# Designing a minibinder for Holliday junction resolvase RecU

The target was RecU from Bacillales: MYKGRAIAFEAKSTENPTRFDLKNIAHHQLDYLEKAEKMGAICFFLIEFSKDKSVFAVPLSVIQSHIRMSHQPKGKKSIPRADFDIYGHLVDQTERAPVDYLIHR

The starting minibinder was: EEPFDVIMNMNLFAYVFLPSPEVSDEQIDNIIQFLAELFRKLKEKGKKPTLKEVREVFKEVAKEFSEENGEDFEELFENIEIVQ

Folding the sequences together gives this model.
């Protein structure tokens, strides 16, 4: 019997050095990842800040939380770069990456 | 036209099937690093790489990563579904 695990992700890039605009995440992209998560996939976004070529792995739950907050009156419509340092994980070529945070929600 | 068009440079969705649910953190990390490098190289092809270009870049990166990490990343090609 097959006992695999799946990874589902979306890759985005921005030239804005200070924030990532939430309007660049389409509803159907979220729907794909949410369905994949219900089937047991590890779901995340890869978001690059192209000016310094940094790439962050951001759990689906973090993106969902920011989207939910953006619907409130005066809610931010973007994720500031500093939040990627707090809630995301920089992807580099070392042996250790932030995989545990992606798996644990 | 709009300042946010650049933010949507590339929508690459992929579904990668791993052979076992008990994969190590190191294996998952290597796959994430591989996917990040794949994304970086695909951006060099422009905003809308063809499916043929995606497959060619995938094989190039998979060969490089397999040689550096001792894992067979080329088998991921058989288990990846790319949605555009």
């Amino acid at each position: 019997m097959y006992k695999g695990r799946a990874i589902a992700f979306e890759a985005k890039s921005t030239e804005n050095p200070t924030r990532f605009d939430l309007k660049n995440i389409a509803h159907h992209q979220l729907d794909y990842l949410e369905k994949a998560e219900k089937m047991g996939a590890i779901c995340f976004f890869l978001i690059e800040f192209s000016k310094d070529k940094s790439v962050f792995a951001v759990p689906l739950s973090v993106i969902q939380s920011h989207i939910r907050m953006s619907h409130q009156p005066k809610g931010k419509k973007s994720i500031p770069r500093a939040d990627f340092d707090i809630y995301g994980h920089l992807v580099d070529q070392t042996e250790r990456a932030p995989v545990d945070y992606l798996i644990h929600r | 036209e709009e300042p946010f068009d650049v933010i949507m440079n590339m929508n690459l969705f992929a579904y990668v099937f791993l052979p076992s649910p008990e994969v190590s953190d190191e294996q998952i990390d290597n796959i994430i690093q591989f996917l990040a490098e794949l994304f970086r190289k695909l951006k060099e092809k422009g905003k809308k790489p063809t499916l043929k270009e995606v497959r060619e870049v995938f094989k190039e990166v998979a060969k490089e990563f397999s040689e550096e990490n001792g894992e067979d990343f080329e088998e991921l090609f058989e288990n990846i579904e790319i949605v555009q």

All structures and binding effects here are computed predictions, not measurements, and may be mistaken.

## 1. N11→S, V23→L and E37→R

This variant ranked higher than the starting design. On the binder's strand, S11 hydrogen-bonded to target E10, whereas N11 had reached Q29. Loop residue L23 newly grazed target I42, while helix position 37 remained without a lasting contact. Binder M10 and L12 gained backbone hydrogen bonds to target A11 and F9, suggesting that better strand pairing helped. All three mutations entered the baseline, the design on which further variants were built.

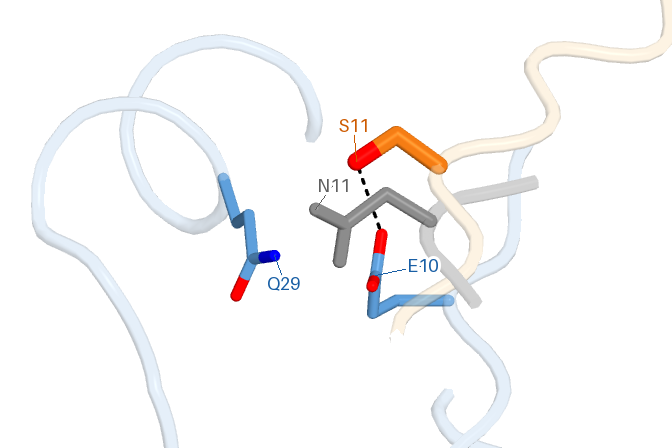
N11→S near target E10 and Q29, with the old binder superimposed on the new pose (old side chain gray, new orange, target residues blue). These views use one predicted model apiece and draw its polar contacts as dashes; the text counts only contacts that most of the models share.

## 2. E2→Q, S11→E and I31→L

The modelled interaction became weaker, and the baseline was kept. Binder E11 hydrogen-bonded to target H28 instead of E10, and the backbone bond from binder M10 to target A11 disappeared. Loop residue Q2 lost a faint contact with target K23, while helix residue L31 still lay against target I7.

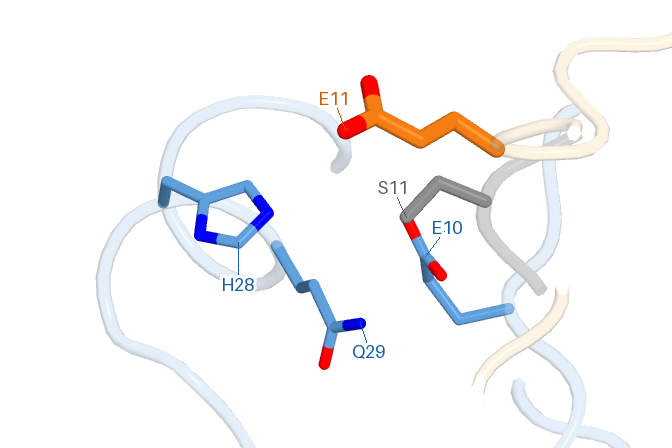
S11→E with target E10, H28 and Q29.

## 3. L18→K and R40→E

This pair was strongly disfavored by the calculation, which found no reliable binding arrangement. Strand residue L18 had lightly touched target G4 and R5, and helix residue R40 had grazed target V55. Each mutation may have brought like charges together: lysine near target R5, glutamate near target E48.

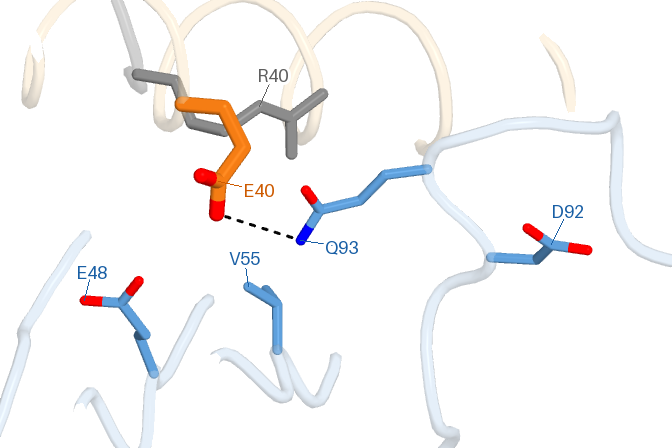
R40→E with target E48, V55, D92 and Q93.

## 4. A14→S and Q33→N

These mutations were expected to reduce affinity sharply, and the binder could not be placed reliably. Strand residue A14 had made a backbone hydrogen bond to target I7, and helix residue Q33 had rested against target V91. Serine may have been too polar beside target I7 and F9, or asparagine too short to reach V91.

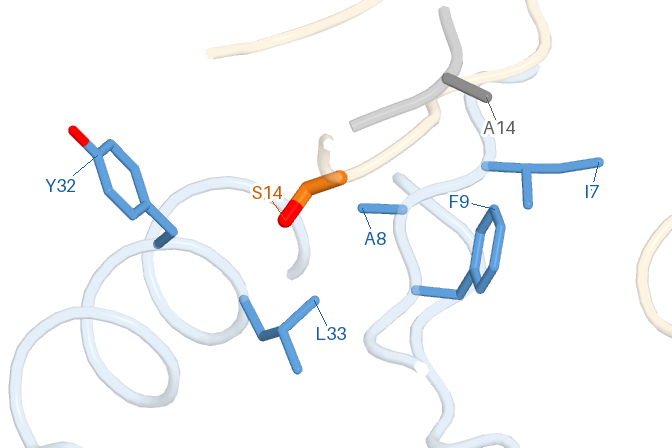
A14→S superimposed on the earlier pose, with target I7, A8, F9, Y32 and L33.

## 5. F13→V and A14→F

The ranking was essentially unchanged, so the baseline stayed. On the binder's strand, V13 met target Y32 in place of A8 and A36, while F14 lay against target F9 without alanine's backbone bond to I7. Gains and losses may have cancelled, but a large nonpolar residue was tolerated at position 14.

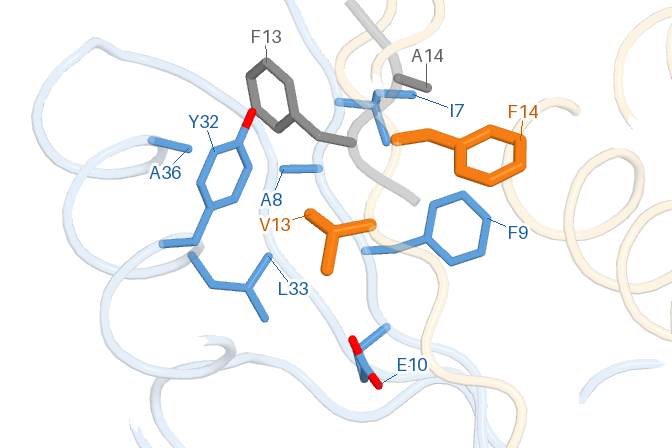
F13→V and A14→F with target I7, A8, F9, E10, Y32, L33 and A36.

## 6. Y15→H and I31→E

The variant ranked far lower, with no dependable model of the complex. Strand residue Y15 had contacted target Y2 and A6, and helix residue I31 had contacted target I7. Histidine offers less nonpolar surface than tyrosine, and burying glutamate against isoleucine is costly, so either could have been responsible.

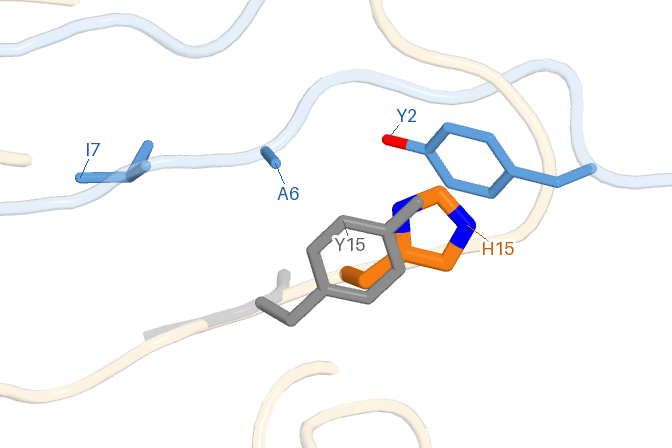
Y15→H superimposed on the earlier pose, with target Y2, A6 and I7.

## 7. E1→S and K43→R

The calculation was indifferent to this pair, which was not retained. Binder position 1 had no lasting contact in either form. In the helix, R43 preserved lysine's salt bridge to target E48 and added packing there, but approached the positive target K53, perhaps offsetting any benefit.

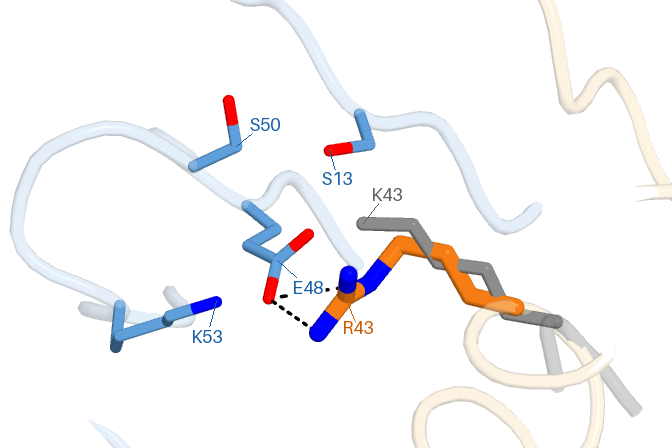
K43→R with target S13, E48, S50 and K53.

## 8. A14→D and Q33→E

These mutations were computed to be highly unfavorable, leaving the binder's placement uncertain. Acids replaced the strand residue paired with target I7 and the helix residue touching target V91. Both sites may resist charge, but as in variant 4, their effects could not be separated.

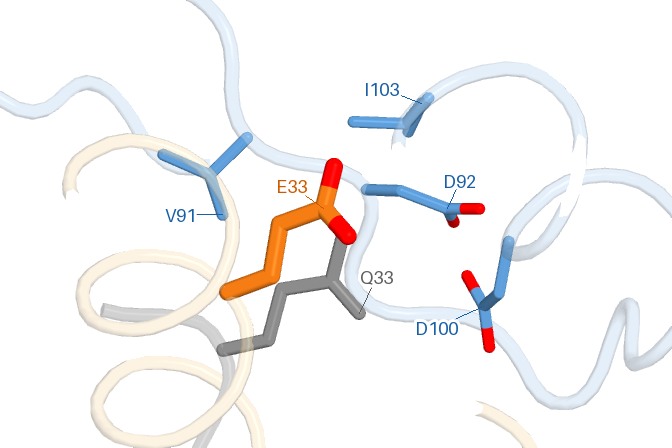
Q33→E with target V91, D92, D100 and I103.

## 9. N9→D and L18→R

Affinity was expected to fall, and the baseline stood. On the binder's strand, D9 exchanged a hydrogen bond to target K12 for one to Q29 and sat near the like-charged E10. Binder R18 lost leucine's light contacts with target G4 and R5. The backbone bond from binder L12 to target F9 also vanished, suggesting poorer strand pairing.

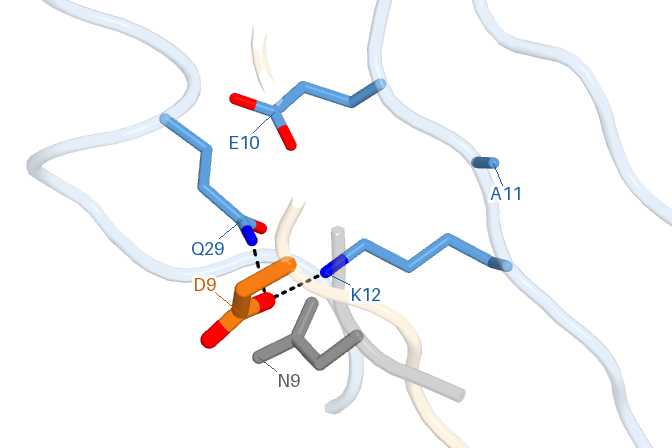
N9→D with target E10, A11, K12 and Q29.

## 10. E2→D and S11→R

This variant ranked lower and was set aside. Yet loop residue D2 gained a hydrogen bond to target N16 and a salt bridge to R19. Strand residue R11 formed a salt bridge to target E10, hydrogen-bonded to H28 and lay against Q29 and Y32. Binder F13, D29 and I32 lost contacts with target A36, H89 and A57, respectively, but the contacts did not clearly explain the decline.

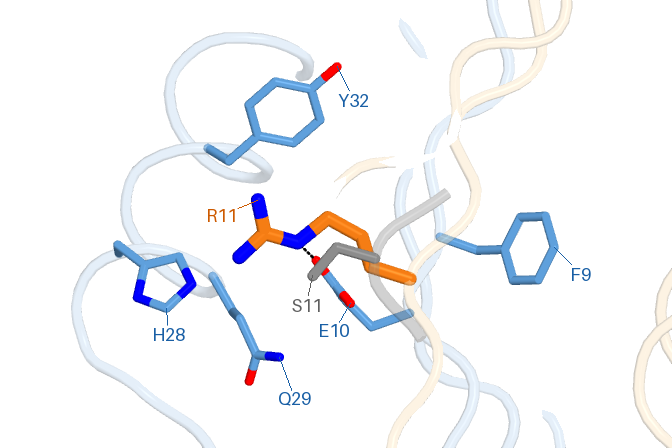
S11→R with target F9, E10, H28, Q29 and Y32.

## 11. P21→T, I31→V and R40→P

The calculation heavily disfavored this combination and gave no trustworthy complex. Loop residue P21 had hydrogen-bonded through its backbone to target R5, while helix residues I31 and R40 had touched target I7 and V55. Proline lacks the amide hydrogen a helix needs, making R40→P a plausible but unproven cause.

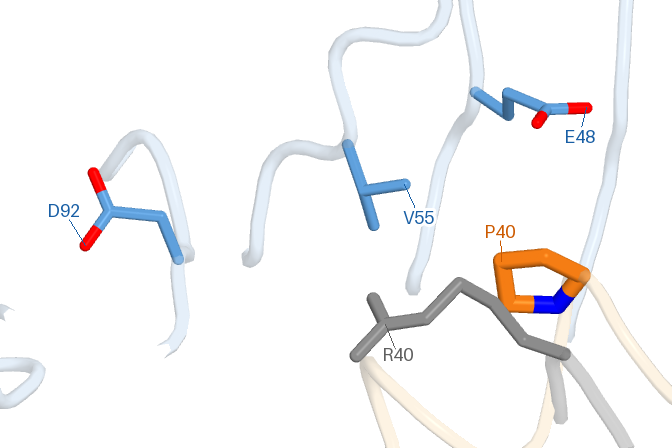
R40→P with target E48, V55 and D92.

## 12. I7→S, M10→K and F39→Y

The modelled interaction weakened, so the variant was dropped. Loop residue S7 lost its contact with target S13, and strand residue K10 lost both packing against target F9 and a backbone bond to A11. Helix residue Y39 retained target A11 but no longer touched K12 or S13. The binder shifted and its strand pairing rearranged, obscuring individual effects.

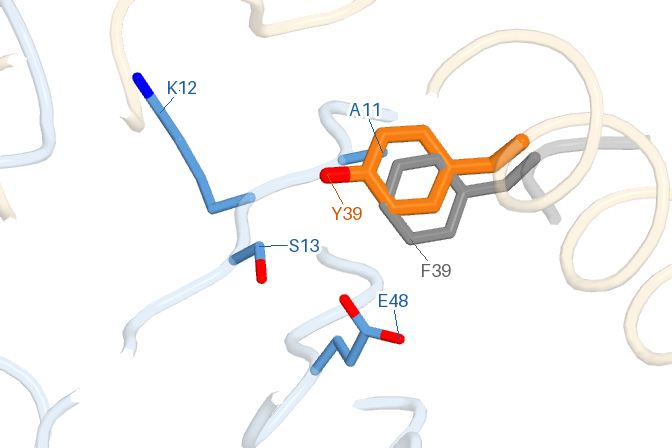
F39→Y with target A11, K12, S13 and E48.

## 13. I7→N and F13→R

This variant ranked about level with the baseline and did not replace it. Loop residue N7 only brushed target S13 and N24, and strand residue R13 traded target A8 and A36 for a slight contact with Y32. Binder M10 and L12 also lost backbone bonds, so the contacts did not account for the unchanged ranking.

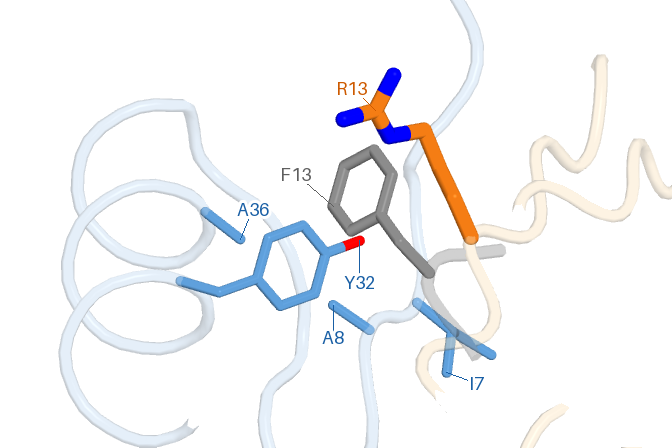
F13→R with target I7, A8, Y32 and A36.

## 14. I7→N and R40→L

These mutations were expected to enhance affinity, and both joined the baseline. Binder N7 grazed target E15, whereas isoleucine had rested on S13. Helix residue L40 settled against target V55 and E48, where arginine had only skimmed V55. Since I7→N had brought no net gain in variant 13, leucine's nonpolar packing was the likelier contributor, although it was never tested alone.

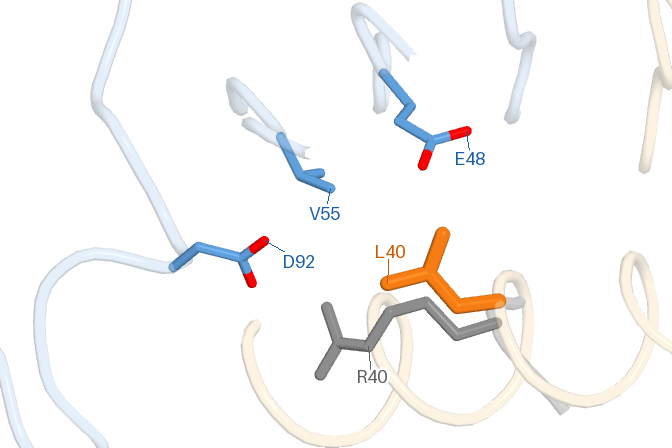
R40→L with target E48, V55 and D92.

## 15. F13→Q and A14→L

The modelled interaction grew stronger, and this variant became the baseline. Binder F13 had lain against target A8, F9, E10, Y32 and L33. Glutamine kept Y32 and hydrogen-bonded to E10 and the backbone of Q29. Binder L14 preserved packing against target F9 and added a backbone bond to it. Binder Y15 gained contacts with target Y32 and A41, perhaps using room vacated by phenylalanine. The pair apparently matched neighboring polar and nonpolar surfaces.

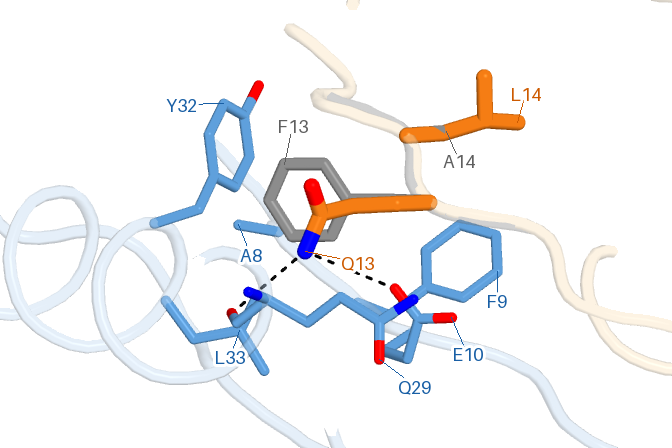
F13→Q and A14→L with target A8, F9, E10, Q29, Y32 and L33.

## 16. M10→F, I28→L and L40→R

This combination was computed to be unfavorable and was discarded. Strand residue F10 kept the backbone bond to target S13. In the helix, L28 touched target I42 more lightly than isoleucine had, and R40 retained target V55 but lost E48. Binder Y15 and V16 also lost target A41 and F9, respectively, so looser packing may have explained the decline.

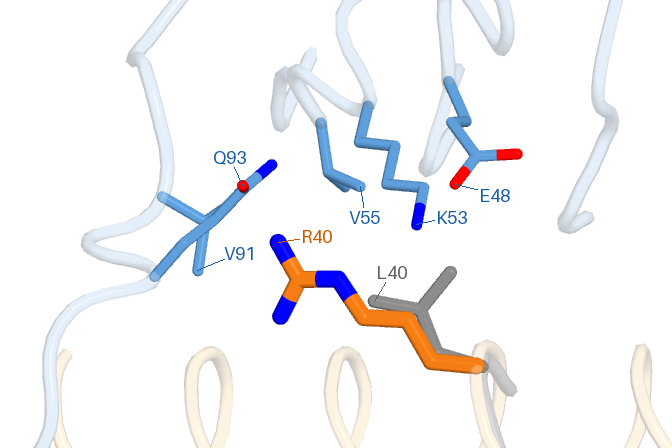
L40→R with target E48, K53, V55, V91 and Q93.

## What the predictions favor against RecU

Variant 15 was the best design and ranked far above the start, carrying I7→N, N11→S, F13→Q, A14→L, V23→L, E37→R and R40→L.

Its sequence was: EEPFDVNMNMSLQLYVFLPSPELSDEQIDNIIQFLARLFLKLKEKGKKPTLKEVREVFKEVAKEFSEENGEDFEELFENIEIVQ

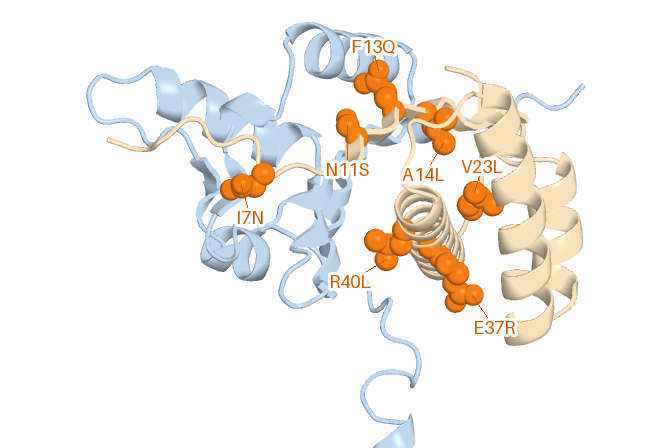
The final complex, with the target pale blue, the binder pale orange and side chains changed from the start as orange spheres.

The predictions favored a binder strand paired through its backbone with target R5, I7, F9, A11 and S13. Along it, the preferred combination placed neutral hydrogen-bonding side chains, S11 and Q13, by target E10, nonpolar L14 and V16 against target F9, and aromatic Y15 against target A6, A8, Y32, A36 and A41. Binder L18 covered target R5 to I7.

The binder's helix supplied mainly nonpolar contacts: I28 to target I42, I32 to F44, L35 to I7 and F9, F39 to A11 through S13, and L40 to V55. Neutral Q33 met target V91, and lysine or arginine at binder position 43 paired with target E48.

The calculation disfavored variants with charge at binder positions 9, 10, 11 or 18, serine or aspartate at 14, replacements for I31, or glutamate or proline at 40. Because mutations were always combined, these cautions remain inferences. Overall, the predictions favored intact strand pairing and close nonpolar packing over added charges.